# Fitting a minibinder to 8-oxo-dGTP diphosphatase

A surface that mixes opposite charges is an awkward thing to bind. This site on 8-oxo-dGTP diphosphatase has glutamates, lysines and arginines interspersed with nonpolar side chains and exposed backbone, and a binder must compensate each polar group for any water it displaces.

The target sequence: MKQIEVVAAIICNGGKIFATQRGYGEWKDWWEFPGGKIEIGESPEQALCREIREELATEISVGKLLHTVEYDYPHFHLTMHCYLCKVESGNLTLLEHEAAKWLSLDNLHSVNWLPADREVLEYLEK

The starting minibinder, 91 residues long: SGLLSILFHLKRFAKKNNISFDKIEEYAKIVLPEFTDAFLSKFREFRRRVEALGGDVDDEDDFEDFDDDDFEGVFELYYAVRRLRRALKRQ

Predicted complex (target, then binder):
């Protein structure tokens, strides 16, 4: 089975987290934490800062690793490292995703999360 | 299909940004080396179908018989297309 390793940013502000909606591909219209693949030579934090800059025109500070999801999709295995993050500068401009939403902790399930991303929610609800 | 969703996205992206399909093929050879032959085969078939239907096609239902059975790695292609889009905008 193919292996895919990604990083995801759980961007926090005022007790809310930032969720983004995919605009194309197999999972179009499903919701995820923004992020992407770790490229050769990058640390997870370098990859995450690059992805958020490219997707959202935003500089983030990367905090602690909240959880790593291991998930089997039909044709590949996903490893997703999820980091708590804060905005340092920028306005979370949607350069890639079709929509975004700030979700309070009691509203986390109000959107249709990708299966791997849905597993993260229980770690946010402590 | 996830491949069709990507192909229509690239068509809409190209129209919005005044980018030719020839340019997409040119940059795909550079940015998608692990997908180049497979992607270009499907993209060229997609182009032919779009042209045959008059060029103003935005309904995936018109393409439900599009042959994508042998394309593997659509999940990875999604990330590679993000790189392709960025390269096309920098020209």
């Amino acid at each position: 089975m193919k292996q895919i390793e990604v990083v995801a940013a759980i961007i926090c502000n005022g007790g809310k987290i930032f969720a983004t909606q995919r605009g194309y591909g197999e999972w179009k219209d499903w919701w995820e934490f923004p992020g992407g693949k770790i490229e050769i030579g990058e640390s997870p934090e370098q990859a995450l800062c690059r992805e958020i800059r490219e997707e959202l025109a935003t500089e983030i500070s990367v905090g602690k690793l909240l959880h790593t999801v291991e998930y089997d999709y039909p044709h590949f295995h996903l490893t997703m490292h999820c980091y708590l993050c804060k905005v340092e500068s920028g306005n979370l401009t949607l350069l890639e995703h079709e929509a975004a939403k700030w979700l309070s902790l009691d509203n986390l399930h109000s959107v249709n999360w990708l299966p791997a991303d849905r597993e993260v929610l229980e770690y946010l609800e402590k | 299909s996830g491949l069709l969703s990507i192909l229509f996205h690239l068509k809409r992206f190209a129209k919005k940004n005044n980018i030719s399909f020839d340019k997409i093929e040119e940059y795909a050879k550079i940015v998608l080396p692990e997908f180049t032959d497979a992607f270009l085969s499907k993209f060229r078939e997609f182009r032919r179908r779009v042209e045959a239907l008059g060029g103003d096609v935005d309904d995936e239902d018109d393409f439900e018989d599009f042959d994508d059975d042998d394309f593997e790695g659509v999940f990875e292609l999604y990330y590679a297309v993000r790189r392709l889009r960025r390269a096309l905008k920098r020209q």

All structures and changes in binding described here were predicted, not measured.

In the starting model, the binder's helix 4 supplied most of the interface, while helix 1 rested against the target loop carrying Tyr24 and Gly25. A script chose the substitutions, and each mutant was built from and compared with the best design so far, called the reference.

## The entrance to helix 4 and the binder's loops

The first mutant combined G73D and F75V and was predicted to bind more tightly than the starting design. Binder Gly73 had no stable partner, whereas Asp73 formed a salt bridge with target Lys2. At binder position 75, valine kept phenylalanine's contact with target Phe76 but exchanged target Trp27 for Ile4. Either the charge pair or the repacking could have been responsible, and both substitutions passed into the new reference.

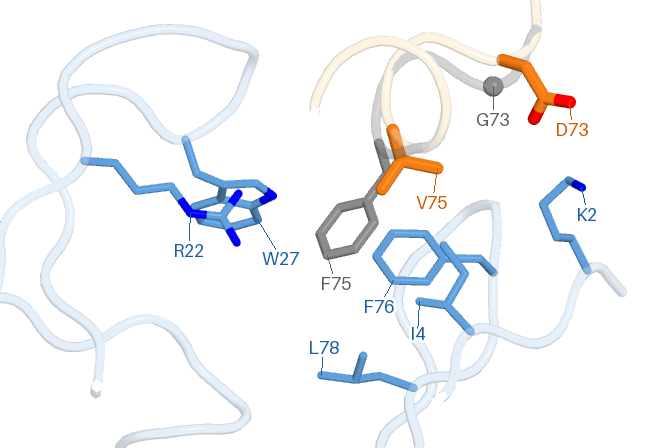
G73D and F75V, with old side chains gray, new ones orange and target residues, including Lys2, Ile4, Trp27 and Phe76, blue. These views use one predicted model apiece and draw its polar contacts as dashes; the text goes by what most predictions agree on, which may be fewer bonds.

Following V57T, the modelled complex was about equally stable. Threonine resembles valine in shape but carries a hydroxyl, and neither made lasting contact with the target from this binder loop. The reference kept valine.

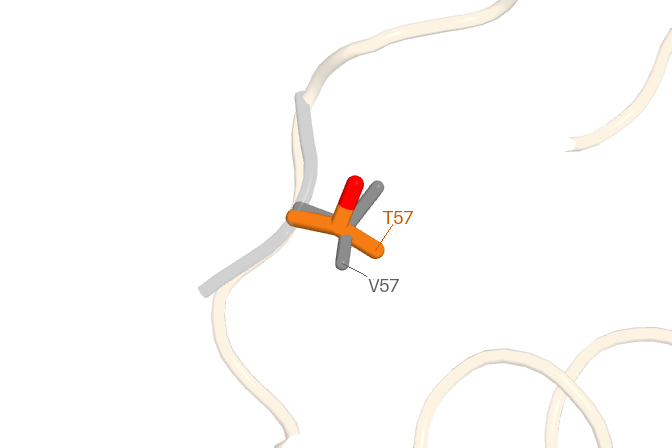
V57T, with no target residue near enough to be drawn.

The D70G form was predicted to grip the target less tightly. Neither residue at this loop position engaged the target, although binder Ser5 stopped resting against target Gly25. Glycine may have loosened the loop, but the contacts gave no clear explanation.

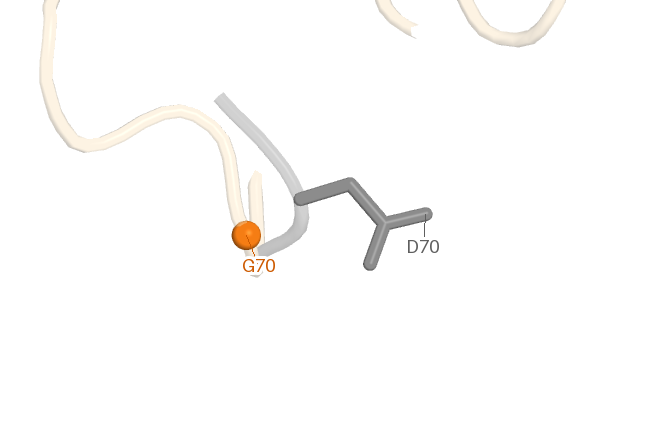
D70G, with no target residue within drawing range.

For predicted binding, D73K was strongly detrimental. Binder Asp73 had paired with target Lys2, and with lysine in its place the binder could not be positioned reliably. Turning an attraction into a repulsion was a plausible cause.

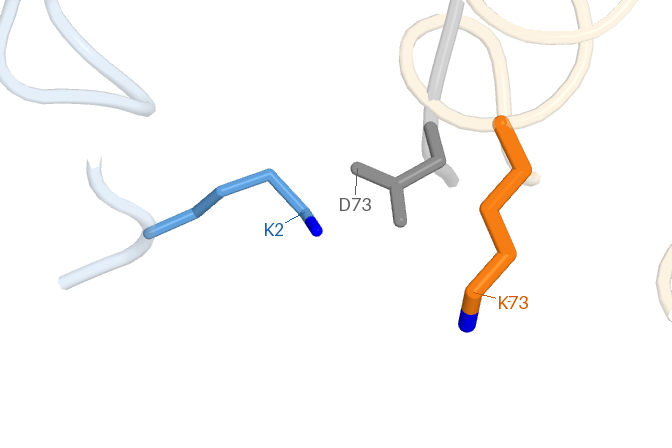
D73K laid onto the earlier design's pose, beside target Lys2.

## The face of helix 4

The R82A and R85A double mutant was expected to bind far less tightly than the reference. Binder Arg82 had formed salt bridges with target Glu51, Glu55 and Glu96 and a hydrogen bond to the Gly35 backbone. Binder Arg85 had paired with target Glu96, leaned on Tyr24 and hydrogen-bonded to the Leu95 backbone. Alanine has neither the reach nor the charge for this, and no dependable binding arrangement emerged. Each arginine's share of the loss remained unknown.

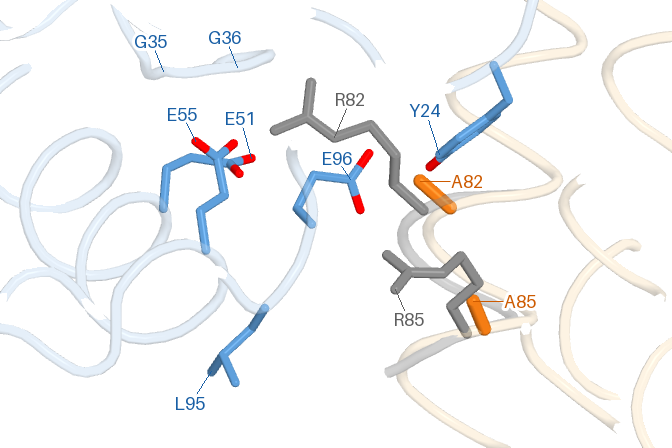
R82A and R85A laid onto the earlier pose, with target Tyr24, Gly35, Glu51, Glu55, Leu95 and Glu96.

After Y78D, the computed complex was much less stable. Binder Tyr78 had lain against target Arg22 and Tyr24 and hydrogen-bonded to the arginine, while the mutant's placement was uncertain. Aspartate might seem a natural partner for arginine, but it probably gave up too much packing surface while adding negative charge near target glutamates.

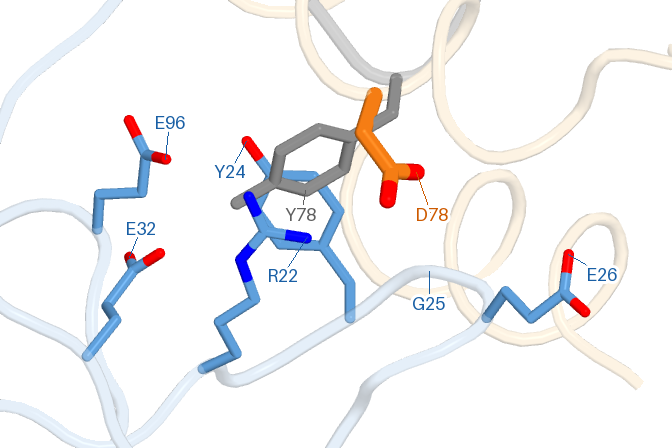
Y78D among target Arg22, Tyr24, Glu26, Glu32 and Glu96.

With V75A and E76W, the binder's predicted grip was far weaker. Binder Ala75 still touched target Phe76 but lost valine's contact with Ile4. Binder Trp76 kept glutamate's packing against target Ile4 but gave up the Lys2 contact and the Lys37 salt bridge. Thinner packing, the missing charge or both may have mattered.

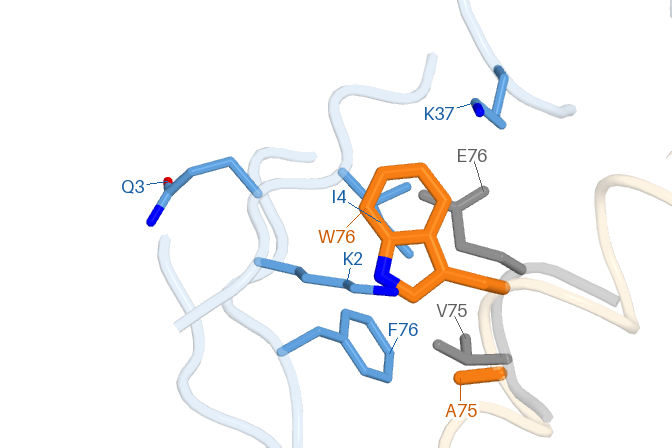
V75A and E76W near target Lys2, Ile4, Lys37 and Phe76.

As far as modelled binding went, V74R was beneficial. Binder Val74 had made no persistent contact, but the longer, positive arginine reached target Glu26, and this new salt bridge likely contributed. Packing shifted as well: binder Val81 and Arg82 settled against target Tyr24, while binder Tyr79 left target Ile4 and Val6. This mutant became the reference.

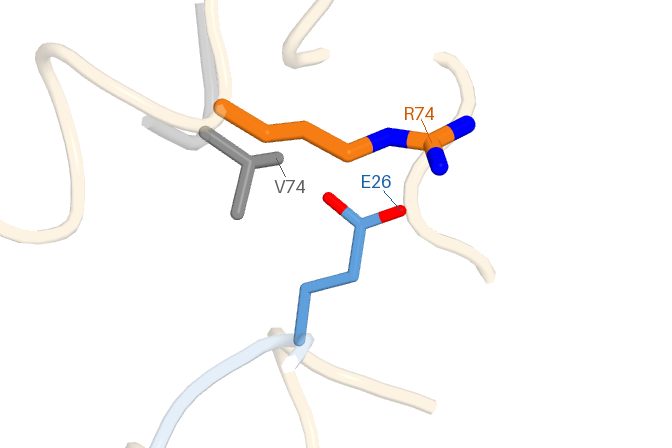
V74R beside target Glu26.

The mutant carrying R74L and R85M was predicted to bind far more weakly and had no trustworthy placement on the target. Leucine could not reproduce binder Arg74's salt bridge to target Glu26, nor could methionine supply binder Arg85's polar links to target Glu96 and Leu95. Nonpolar bulk seemed a poor substitute for charge at one or both positions.

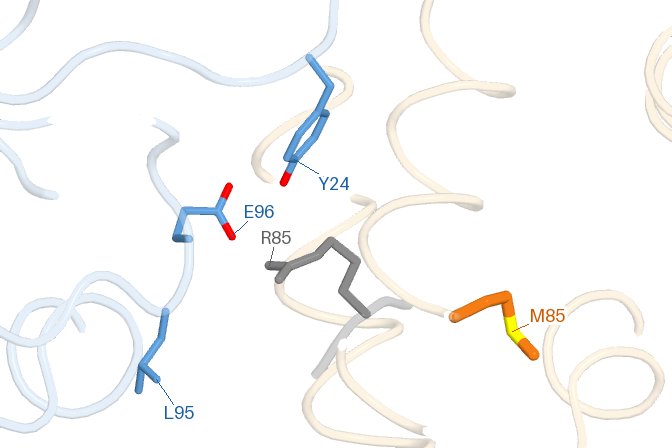
R85M laid onto the earlier pose, with target Tyr24, Leu95 and Glu96.

Following Y79I, the complex was computed to be far less stable. Binder Tyr79 had rested against target Lys37, and isoleucine kept that contact and added target Ile4, so the contacts did not explain the loss. A flat aromatic ring may have fitted here better than a short, branched side chain.

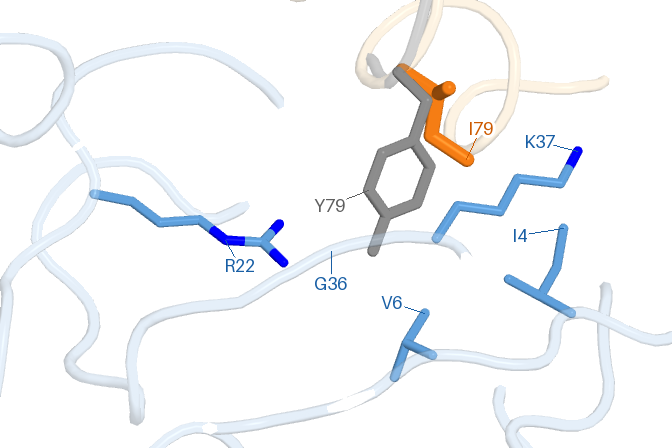
Y79I among target Ile4, Val6, Arg22 and Lys37.

## Helix 1 and helix 4 side by side

The form with I6V and R85H was expected to hold the target less tightly. Binder Ile6 had sat against target Gly25, whereas valine only grazed that loop. Binder His85 touched target Glu96 without arginine's salt bridge or its hydrogen bond to target Leu95. Binder Arg74 also parted from target Glu26. Both replacements were shorter, and histidine is mostly uncharged, so either could have contributed.

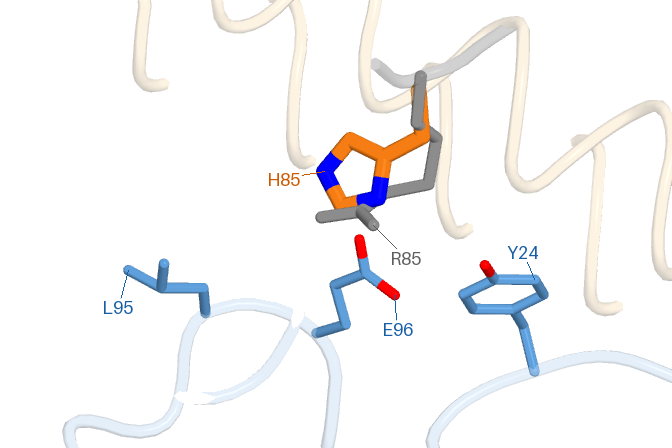
R85H with target Tyr24, Leu95 and Glu96.

Y79Q was highly detrimental to predicted binding. Where binder Tyr79 had lain against target Lys37, glutamine left the complex without a well-defined arrangement. Since polar glutamine and nonpolar isoleucine both fared badly, the size and shape of tyrosine probably mattered more than hydrophobicity alone.

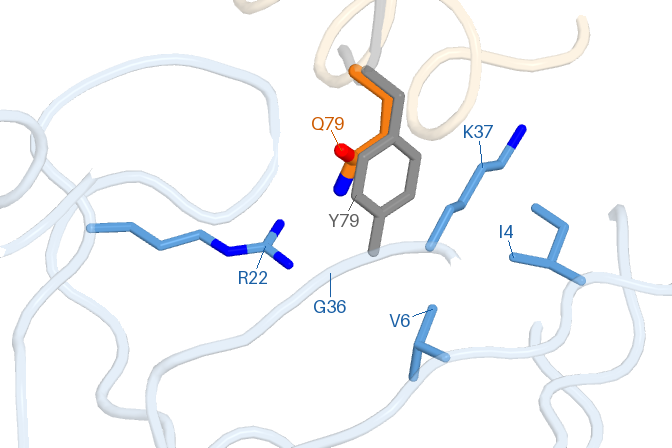
Y79Q among target Ile4, Val6, Arg22 and Lys37.

The I6L mutant was predicted to bind less tightly than the reference. Leucine kept isoleucine's contact with target Gly25 and added Tyr24, while binder Arg86 traded its salt bridge with target Glu54 for one with Glu96. Nothing here clearly accounted for the decline, and touching more of the target did not ensure a better fit.

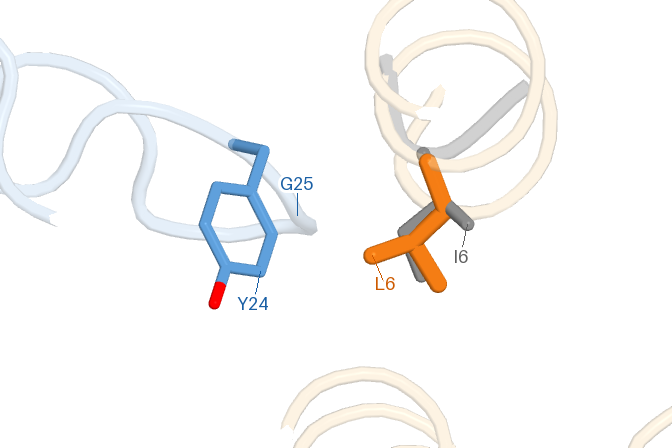
I6L beside target Tyr24 and Gly25.

After V75Y and R86H, the modelled complex was much less stable. Binder Tyr75 kept valine's contact with target Phe76, lost Ile4, reached Trp27 and hydrogen-bonded to Arg22. Binder Arg86 had formed salt bridges with target Glu51, Glu54 and Glu55, despite the like charge of Arg50 nearby, whereas histidine only touched and hydrogen-bonded to Glu54. Lost charge pairing may have outweighed the new contacts, or the tyrosine may itself have been too bulky.

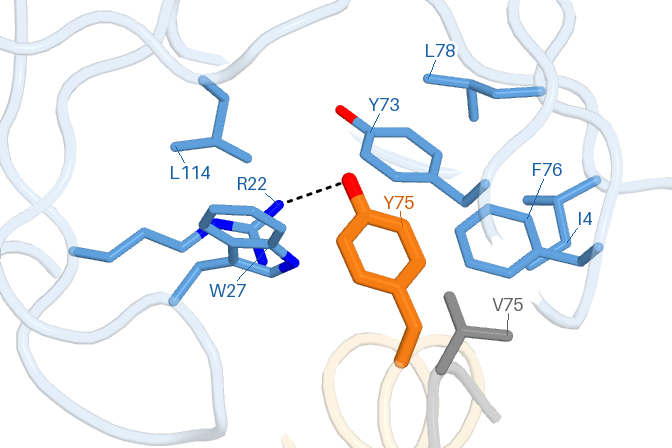
V75Y with target residues including Ile4, Arg22, Trp27 and Phe76.

The S5R form had a far weaker computed grip. Binder Ser5 had hydrogen-bonded to the backbone of target Gly25, while arginine merely brushed target Gly25 and Lys28. A short hydroxyl side chain probably suited this close approach better than a long, positive one near a lysine.

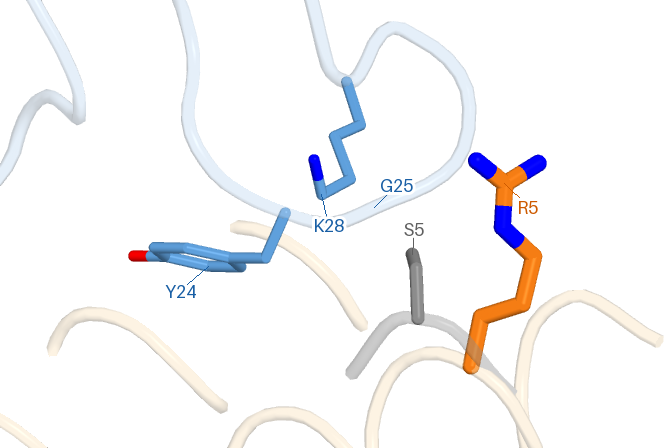
S5R near target Tyr24, Gly25 and Lys28.

## Helix 4 and the loop leading into it

In terms of expected binding, D73I was severely detrimental. Binder Asp73 had both packed against target Lys2 and paired with its charge, and the isoleucine mutant could not be placed with any certainty. Together with D73K, this suggested that the negative charge was useful in itself and that avoiding repulsion was not enough, although both replacements might also have disturbed the loop.

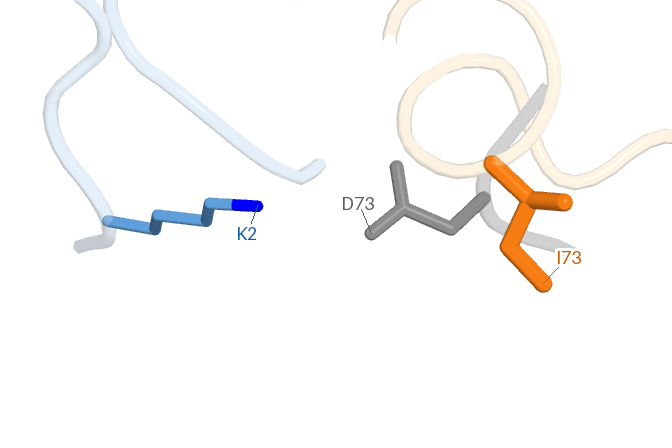
D73I beside target Lys2.

The V75A and R85E mutant was predicted to bind less tightly than the reference. Binder Ala75 again kept target Phe76 and lost Ile4. Binder Glu85 only skimmed target Tyr24, without arginine's links to Leu95 and Glu96, and binder Arg74 lost its salt bridge to target Glu26. Repulsion from target Glu96 was plausible, but its effect could not be separated from the reduced packing.

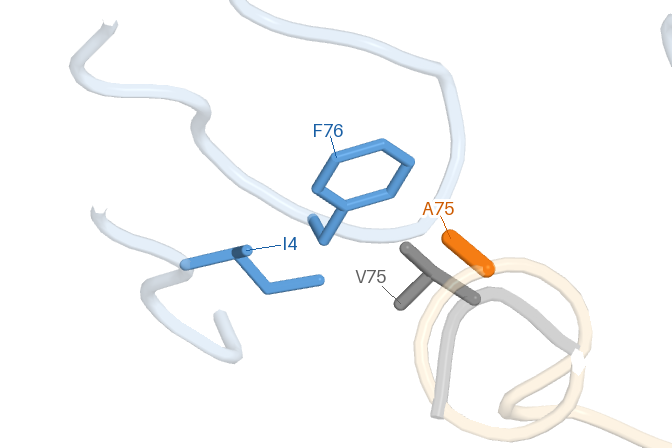
V75A with target Ile4 and Phe76.

## What this surface asks of a binder

The best design overall carried G73D, V74R and F75V. It was predicted to bind far better than the starting design, and its interface was modelled with confidence.

Its sequence: SGLLSILFHLKRFAKKNNISFDKIEEYAKIVLPEFTDAFLSKFREFRRRVEALGGDVDDEDDFEDFDDDDFEDRVELYYAVRRLRRALKRQ

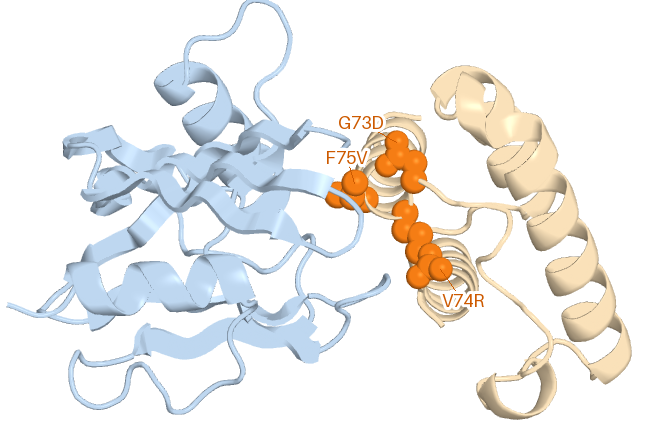
The whole final complex, with the target pale blue, the binder pale orange and side chains that differ from the start as orange spheres.

The predictions favored charges matched to each patch of the target. On the acidic side of the binder, Asp73 met target Lys2, and Glu76 met target Lys2 and Lys37. On the basic side, binder Arg74 reached target Glu26, binder Arg85 reached target Glu96, and binder Arg82 and Arg86 served the target's cluster of Glu51, Glu54 and Glu55. Single substitutions supported the choices at positions 73 and 74, while the evidence for the other charges came from paired changes.

Between the charges, the models favored particular shapes: tyrosine at binder position 78 against target Arg22 and Tyr24, tyrosine at 79 against target Lys37 and, less certainly, a compact valine at 75 against target Ile4 and Phe76. On helix 1, they preferred a small hydrogen-bonding Ser5 and a branched Ile6 beside target Gly25.

The changes to avoid, by these predictions, were removing or reversing the paired charges, replacing either tyrosine with a smaller nonaromatic residue, and putting a long, charged side chain where serine met the target's backbone.